Target, a bacterial response regulatory domain-containing protein: MTELDRVLYVEDDEDIRVVAQVALEMVGGLNVKVCSSGDQALAEAEAFAPQLILLDVMMPGLDGPMTLAGLRQIPALAQTPVLFMTAKVQPSEVEHYRSLGAVDVLSKPFDPMSLADQLKSIWGGLNDG

Starting binder, a 124-residue nanobody (VHH): AVQLQASGGGFVQPGGSLRLSCAASGFTLSDYSVGWFRQAPGKEREFVSYINYDGSITYYEDSVKGRFTISRDNSKNTVYLQMNSLRAEDTATYYCAARESYKVRKRGRVNDYWGQGTQVTVSS

The two are predicted to dock like this:
């Protein structure tokens, strides 16, 4: 069972990107790359080779769903698990994001002290067969 | 020998100042982000402050923001935490940790280093 290591987080808000870097890298011990836009993610994700991708749902330009569609066009990333990050976690929206291919939906704001553990738990569940 | 050493703790009155150092030997800190954590007896360890590998990003837990300043001097292979306006609730053992930035590596487990703690006691 491969441990979670490389996480890509796509988030347009600079303050949230800083918090995510602290939460995932320093607190969680993960190798995190934070992209400021869907366009940056599409340009840079393959070289980073993430094991798990976090996508903010609401972003200017390419939103989360459009970014996911683009990432799936990259063969190396076509099967990489994706989580959506959203301020609104209503049951109908969760079902919608899962129908788009996300493995789960997480709420914002997130707790910087626990986010990495949440991701590791979700990752472990994906590898339980 | 690879070490990350935290130092600079001590006893200080409320309102006083201390400067903690986190010095690396046997490896180069310029490839690492560094965080300060603290733990009071009977409490969980809590995050205090963060600086990324080149110093362009810093971050502070809300209760220390405006009072603590994290900085790095890569030529001295050291990260500092300047603690001003110290309060009784800042009393704790302080630890520093270094995490290798992905910018240096594409995959695999990176080395995590933790310094031994240094005691900070703020009492009247």
């Amino acid at each position: 069972m491969t441990e979670l290591d490389r996480v890509l987080y796509v988030e347009d808000d600079e303050d949230i990107r800083v918090v995510a870097q602290v939460a995932l890298e320093m607190v969680g011990g993960l190798n995190v790359k934070v992209c400021s836009s869907g366009d940056q993610a599409l340009a840079e994700a393959e070289a980073f080779a993430p094991q798990l991708i976090l996508l903010d749902v609401m972003m200017p330009g390419l939103d989360g769903p459009m970014t996911l569609a683009g990432l799936r066009q990259i063969p190396a990333l076509a099967q990489t698990p994706v989580l959506f990050m959203t301020a609104k976690v209503q049951p109908s929206e969760v079902e919608h994001y899962r129908s788009l291919g996300a493995v789960d939906v997480l709420s914002k704001p997130f707790d910087p002290m626990s986010l990495a553990d949440q991701l590791k738990s979700i990752w472990g569940g994906l590898n339980d067969g | 020998a690879v070490q990350l050493q935290a130092s600079g703790g001590g006893f200080v009155q409320p309102g006083g100042s201390l400067r903690l150092s986190c010095a690396a030997s046997g490896f180069t800190l310029s490839d690492y982000s560094v965080g300060w954590f603290r733990q009071a007896p009977g409490k969980e360890r809590e995050f205090v402050s963060y600086i990324n590998y080149d110093g362009s990003i810093t971050y502070y837990e809300d209760s220390v923001k405006g009072r603590f300043t994290i900085s790095r001097d890569n030529s001295k292979n050291t990260v500092y935490l300047q603690m001003n306006s110290l309060r009784a609730e800042d009393t704790a053992t302080y630890y520093c940790a270094a995490r290798e930035s992905y910018k240096v590596r594409k995959r695999g487990r990176v080395n995590d280093y933790w310094g031994q703690g240094t005691q900070v006691t703020v009492s009247s």

The site centred on a helical stretch of the target, where hydrophobic Val18, Val19, Val22 and Met26 lay beside acidic Glu25. In the starting model, binder CDR2 residues Tyr50, Ile57 and Tyr59 and framework residues Phe37 and Phe47 covered this patch, with Phe47 also reaching target Met113. Binder Ser33 (CDR1) and Tyr50 hydrogen-bonded to target Glu25. In CDR3, Arg99 hydrogen-bonded to the backbone of target Glu25 and Met26, and Tyr102 rested against target Phe48.

Numbering is sequential along each chain rather than by an antibody scheme. Each variant introduced mutations into the incumbent, the best binder up to that point. All structures and binding effects, however plausible, were computed and not measured.

## Variant 1: I57R/Y102F

Binder Ile57 had contacted target Val18, and Tyr102 target Phe48. Predicted binding was much weaker with the two mutations. The variant could not be placed reliably on the target. A charge beside hydrophobic Val18 may have been unfavorable, but neither mutation was tested alone.

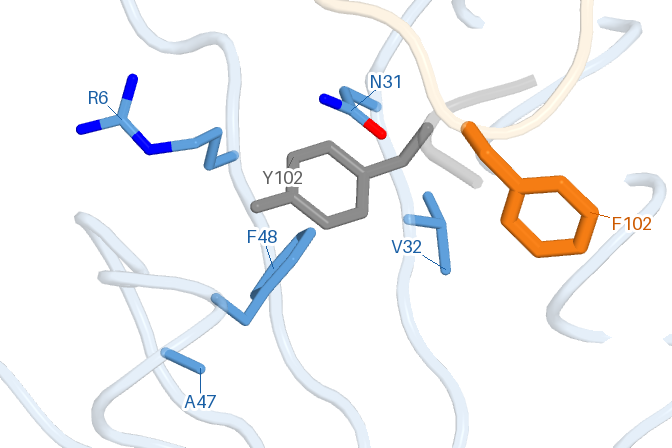
Y102F with target Arg6, Asn31, Val32, Ala47 and Phe48, showing the old side chain in gray, the new in orange and target residues in blue. Dashes in these pictures mark polar contacts in a single prediction; the description keeps to bonds found in a majority of the models.

## Variant 2: I57E/R107H

Binder Ile57 had rested on target Val18, whereas Arg107 in CDR3 had no stable partner. The modelled interaction got weaker, and no dependable binding geometry emerged. Together with variant 1, this suggested that neither charge suited position 57, although both variants carried a second mutation.

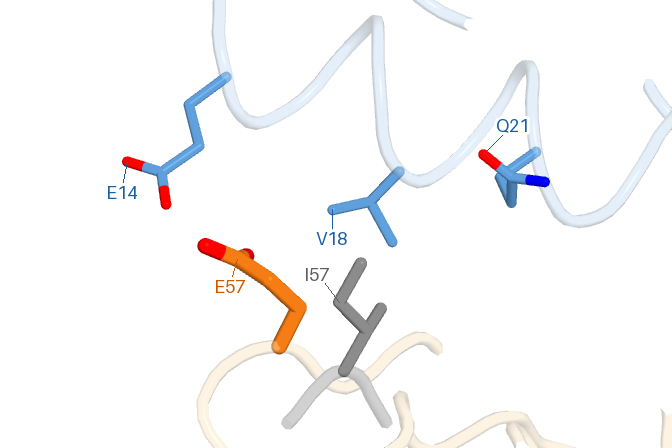
I57E with target Glu14, Val18 and Gln21.

## Variant 3: S33D/Y102K

Binder Ser33 had hydrogen-bonded to target Glu25, and Tyr102 had lain against target Phe48. The modelled interface improved, and this variant became the incumbent.

The nanobody shifted on the target. Lys102 formed a salt bridge with target Glu25 and hydrogen bonds to Asn31 and the Val32 backbone, while Asp33 only grazed target Met26. Binder Arg45, Tyr50 and Tyr59 gained contacts with target Met113, Val18 and Asp15, respectively. Hydrogen bonds from Tyr50 to target Glu25 and from Arg99 to the target Met26 backbone were lost. Lysine's flexible, positively charged side chain probably suited this cluster of acceptors, though its contribution was not separated from that of Asp33.

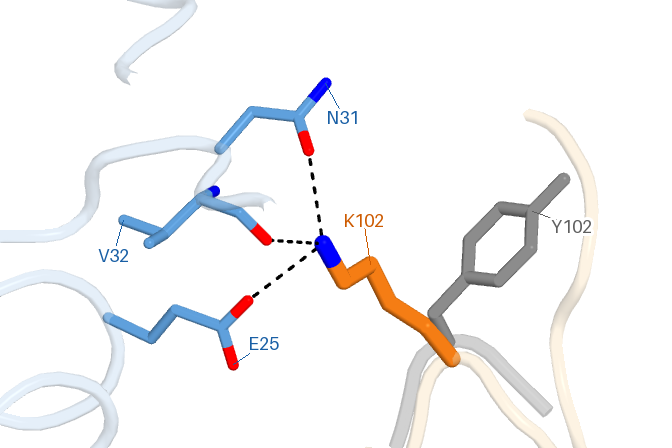
Y102K with target Glu25, Asn31 and Val32, the old binder superimposed on the new pose.

## Variant 4: G35F/Y59I

Binder Gly35 in CDR1 had just reached target Met26, and Tyr59 had covered target Asp15, Val18 and Val19. The modelled interface deteriorated sharply, leaving no reliable pose. Phenylalanine may have crowded the space left by glycine, or branched isoleucine may have been a poor substitute for a flat ring.

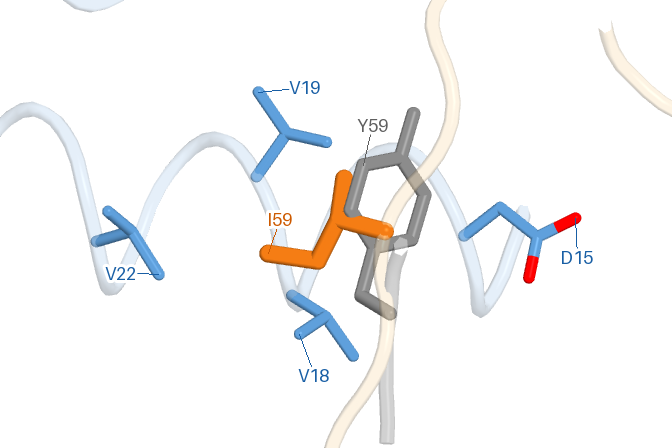
Y59I with target Asp15, Val18, Val19 and Val22.

## Variant 5: R109K

Arg109 in the binder's CDR3 had made no persistent contact with the target. Predicted binding was essentially unchanged, and the incumbent was kept. Lysine found no lasting partner either, consistent with a charge-preserving exchange away from the interface.

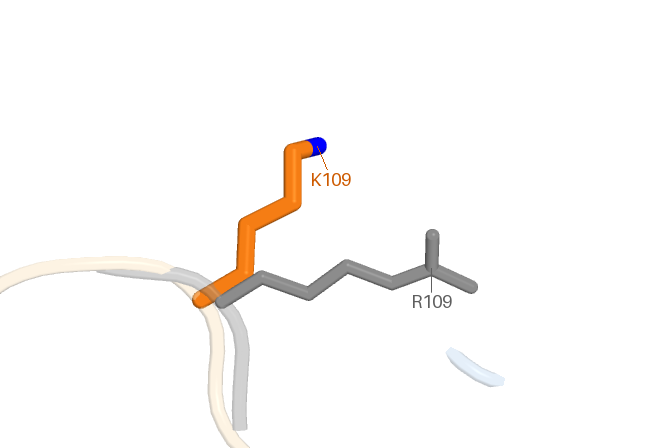
R109K, with no target residue near enough to be drawn.

## Variant 6: D112T

Binder Asp112, also in CDR3, had lacked a stable target contact. With threonine, predicted binding was much stronger, and the mutation joined S33D/Y102K in the incumbent. Thr112 packed against target Met26 and hydrogen-bonded to its backbone. Threonine offers both a methyl group and a hydroxyl donor, which probably suited this methionine better than a carboxylate did.

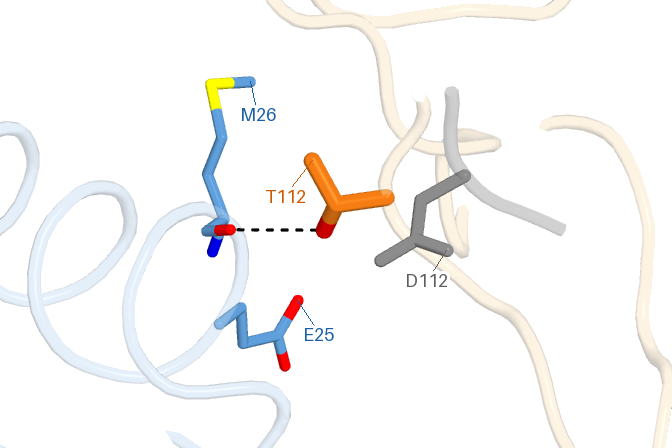
D112T with target Glu25 and Met26.

## Variant 7: R99S

Binder Arg99 had stretched across target Glu25, Met26 and Gly29. The modelled interaction stayed about the same, so arginine was retained. Ser99 kept only the Met26 contact, suggesting that arginine's reach and charge added little net benefit.

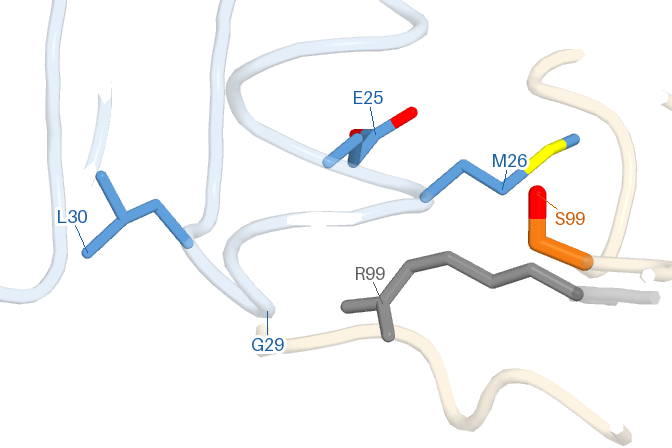
R99S with target Glu25, Met26, Gly29 and Leu30.

## Variant 8: G35S/I57F

In the incumbent, Gly35 and Ile57 had only brushed target Met26 and Val18, respectively. The pair of mutations made predicted binding much weaker. Ser35 packed against target Met26, and Phe57 against target Glu14 and Val18. However, binder Tyr50 lost target Met26, Arg99 lost target Gly29, and Thr112 lost its hydrogen bond. The added bulk may have displaced more valuable interactions.

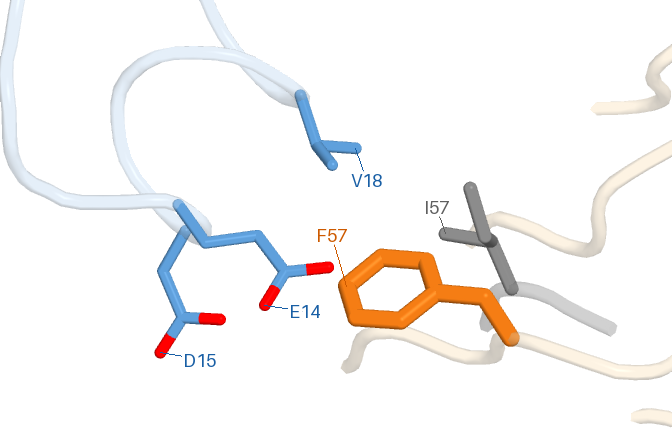
I57F with target Glu14, Asp15 and Val18.

## Variant 9: R99Y/K102R

Binder Arg99 had contacted target Glu25, Met26 and Gly29, while Lys102 had linked target Glu25, Asn31 and Val32. The modelled interaction got far weaker. Tyr99 lay against target Glu25 and Met26 and hydrogen-bonded to the Leu30 backbone. Arg102 engaged only target Asn31, and binder Thr112 lost its hold on target Met26. Keeping a positive charge had not preserved the salt bridge, whose loss probably contributed.

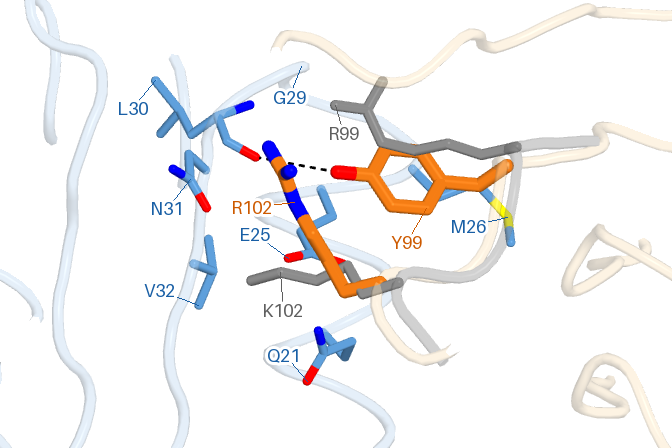
R99Y/K102R with target Gln21, Glu25, Met26 and Gly29 through Val32.

## Variant 10: R99H/K102W

Binder Arg99 had lain along target Glu25, Met26 and Gly29, and Lys102 had supplied the salt bridge and adjacent hydrogen bonds. Predicted binding was far weaker. His99 retained target Glu25 and Met26, but Trp102 merely skimmed target Glu25, Val32 and Lys33. A new hydrogen bond from the binder Gly108 backbone to target Asn31 apparently could not replace lysine's polar network.

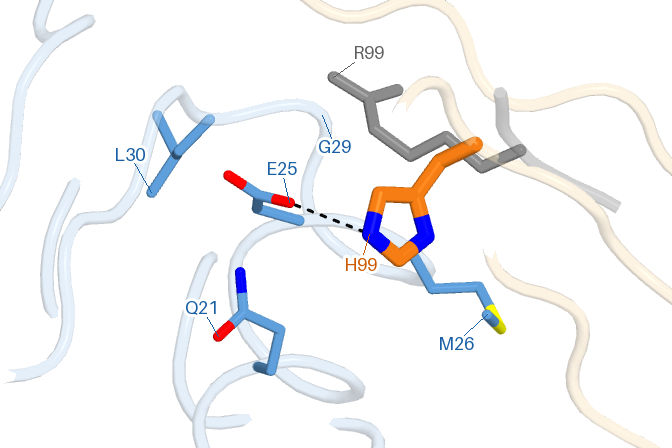
R99H with target Gln21, Glu25, Met26, Gly29 and Leu30.

## Variant 11: Y50F

Binder Tyr50 had spanned target Val18, Val22 and Met26. Removing its hydroxyl left predicted binding about level, and the incumbent stood. Phe50 made the same contacts, implying that the ring did most of the work on this hydrophobic surface.

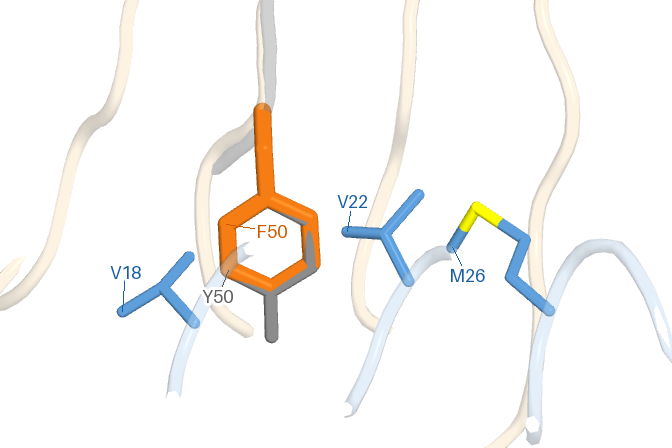
Y50F with target Val18, Val22 and Met26.

## Variant 12: Y50V/I57F

Binder Tyr50 had covered target Val18, Val22 and Met26, with Ile57 at the edge of Val18. The modelled interface deteriorated markedly. Val50 reached only the two valines, while Phe57 met target Asp15 and Val18. Binder Tyr59, Ala97 and Arg99 lost target Val18, Met26 and Gly29, respectively, although binder Gly108 and Arg109 gained hydrogen bonds to target Asn31 and Gly29. Poorer coverage of Met26 was a plausible cause, as was Phe57, shared with variant 8.

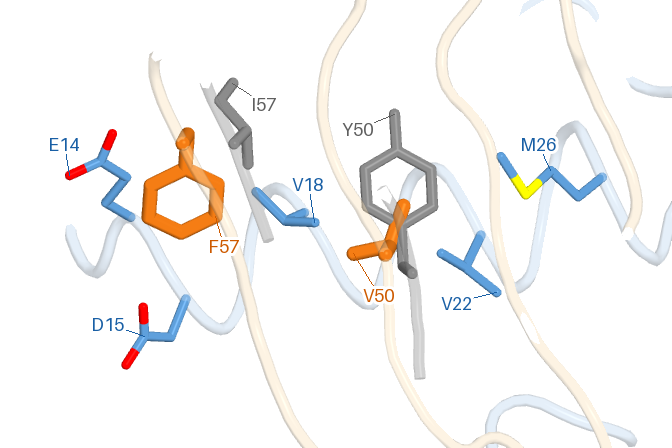
Y50V/I57F with target Glu14, Asp15, Val18, Val22 and Met26.

## Variant 13: Y59F/R99Y

Binder Tyr59 had touched target Asp15, Val18 and Val19, and Arg99 target Glu25, Met26 and Gly29. A much weaker modelled interaction resulted. Phe59 kept the same partners and Tyr99 lost only Gly29, so the contacts did not explain the size of the effect.

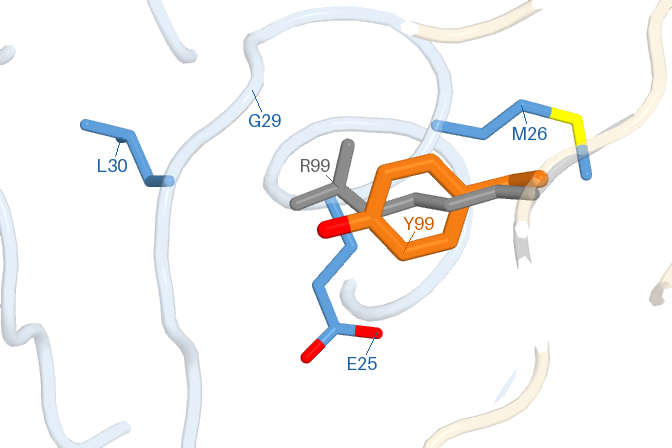
R99Y with target Glu25, Met26, Gly29 and Leu30.

## Variant 14: K102Y/T112L

Binder Lys102 had engaged target Glu25, Asn31 and Val32, and Thr112 had held target Met26. Predicted binding became much weaker, with no trustworthy pose. Tyrosine cannot form the salt bridge and leucine lacks threonine's hydroxyl, so either mutation, or both, could have been responsible.

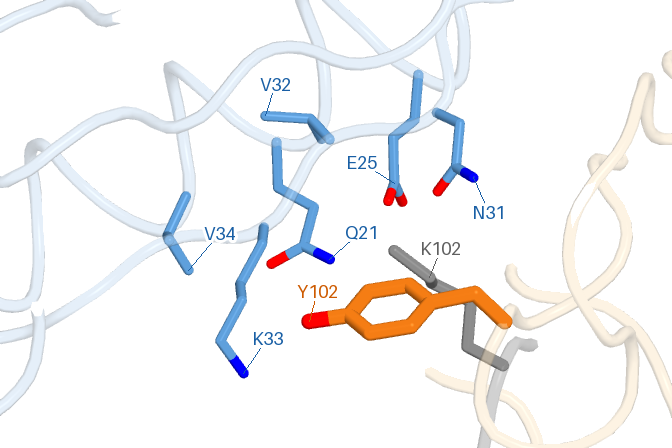
K102Y with target Gln21, Glu25 and Asn31 through Val34.

## Variant 15: D33A

Binder Asp33 had made only marginal contact with target Met26. The modelled interface deteriorated severely, and the binder's placement became uncertain. So light a contact did not account for this result. A polar side chain here may have helped to organize the neighboring binder loops.

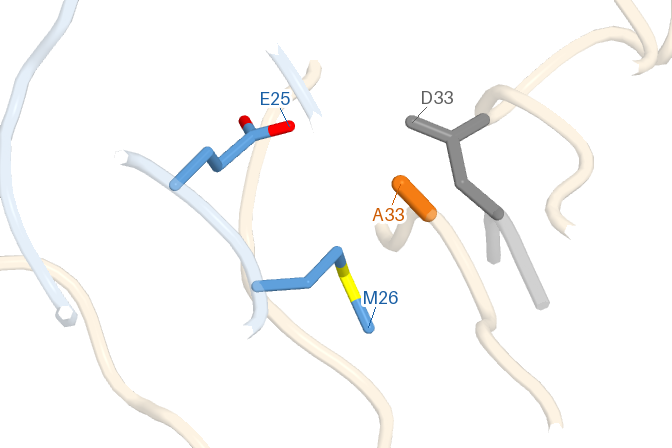
D33A with target Glu25 and Met26.

## Variant 16: Y59H

Binder Tyr59 had lain over target Asp15, Val18 and Val19. There was little change in predicted binding, and the mutation was not carried forward. His59 preserved these contacts, suggesting that a smaller flat ring could serve.

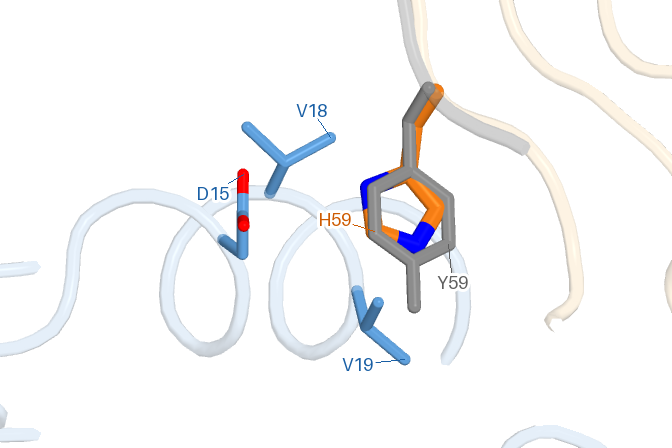
Y59H with target Asp15, Val18 and Val19.

## Variant 17: Y50I

The ring of binder Tyr50 had contacted target Val18, Val22 and Met26. With isoleucine, the modelled interaction got much weaker, and no reliable complex was obtained. Given the phenylalanine and valine variants, this position appeared to need an aromatic ring's shape and reach as well as hydrophobicity.

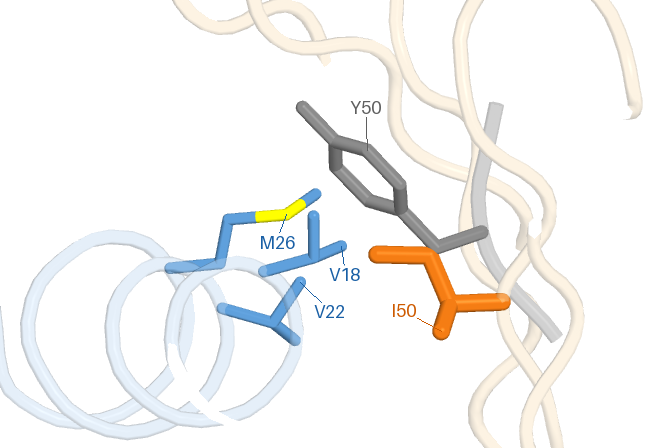
Y50I with target Val18, Val22 and Met26.

## Variant 18: Y59H/R99H

Binder Tyr59 had rested on target Asp15, Val18 and Val19, and Arg99 on target Glu25, Met26 and Gly29. Predicted binding was weaker. His59 kept its partners, and His99 contacted target Glu25 and Met26, hydrogen-bonding to the former. Binder Thr112, however, lost its packing and hydrogen bond with target Met26. Because Y59H alone was neutral, His99 or the combination probably disturbed Thr112.

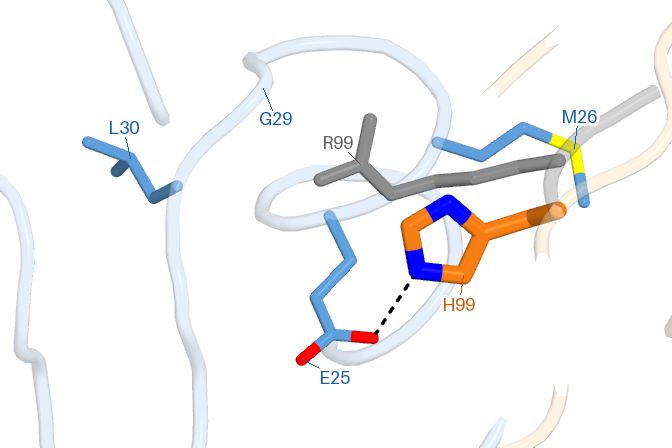
R99H with target Glu25, Met26, Gly29 and Leu30.

## Final design and target preferences

The best design was variant 6, carrying S33D/Y102K/D112T: AVQLQASGGGFVQPGGSLRLSCAASGFTLSDYDVGWFRQAPGKEREFVSYINYDGSITYYEDSVKGRFTISRDNSKNTVYLQMNSLRAEDTATYYCAARESKKVRKRGRVNTYWGQGTQVTVSS

Its interface was modelled with confidence, and its predicted binding was much stronger than that of the starting nanobody.

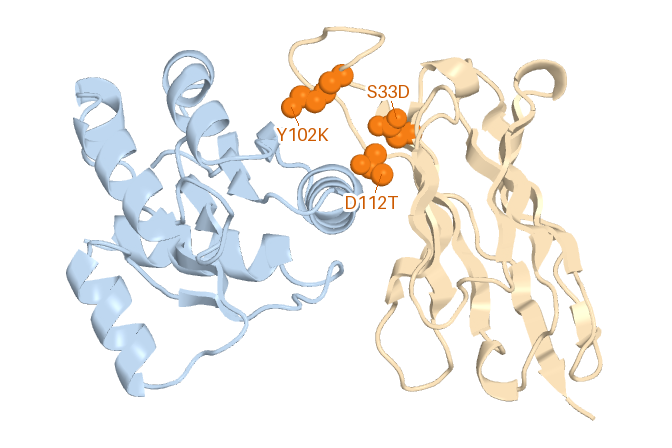
The final complex, with the target in pale blue, the binder in pale orange and side chains differing from the start as orange spheres.

The predictions favored a binder that covered the target's hydrophobic helix with rings: tyrosine or phenylalanine at position 50, and tyrosine or histidine at 59. Binder Phe37, Arg45, Phe47 and Ala97, which were never varied, extended the packing across target Val22, Met26, Val27, Pro112 and Met113. Beside this patch, the models favored Lys102, joining target Glu25, Asn31 and Val32, and Thr112, both packing against and hydrogen-bonding to target Met26. They also preferred aspartate to alanine at binder position 33, despite its slight contact.

Binder position 99 accepted arginine or serine, and 109 arginine or lysine. The clearest mutations to avoid were Y50I and D33A. On the less certain evidence of paired mutations, the predictions also disfavored enlarging Gly35, placing a charge or phenylalanine at 57, introducing rings at 99 and replacing Lys102. New contacts did not strengthen predicted binding when they came at the expense of the salt bridge to target Glu25 or the packing around target Met26.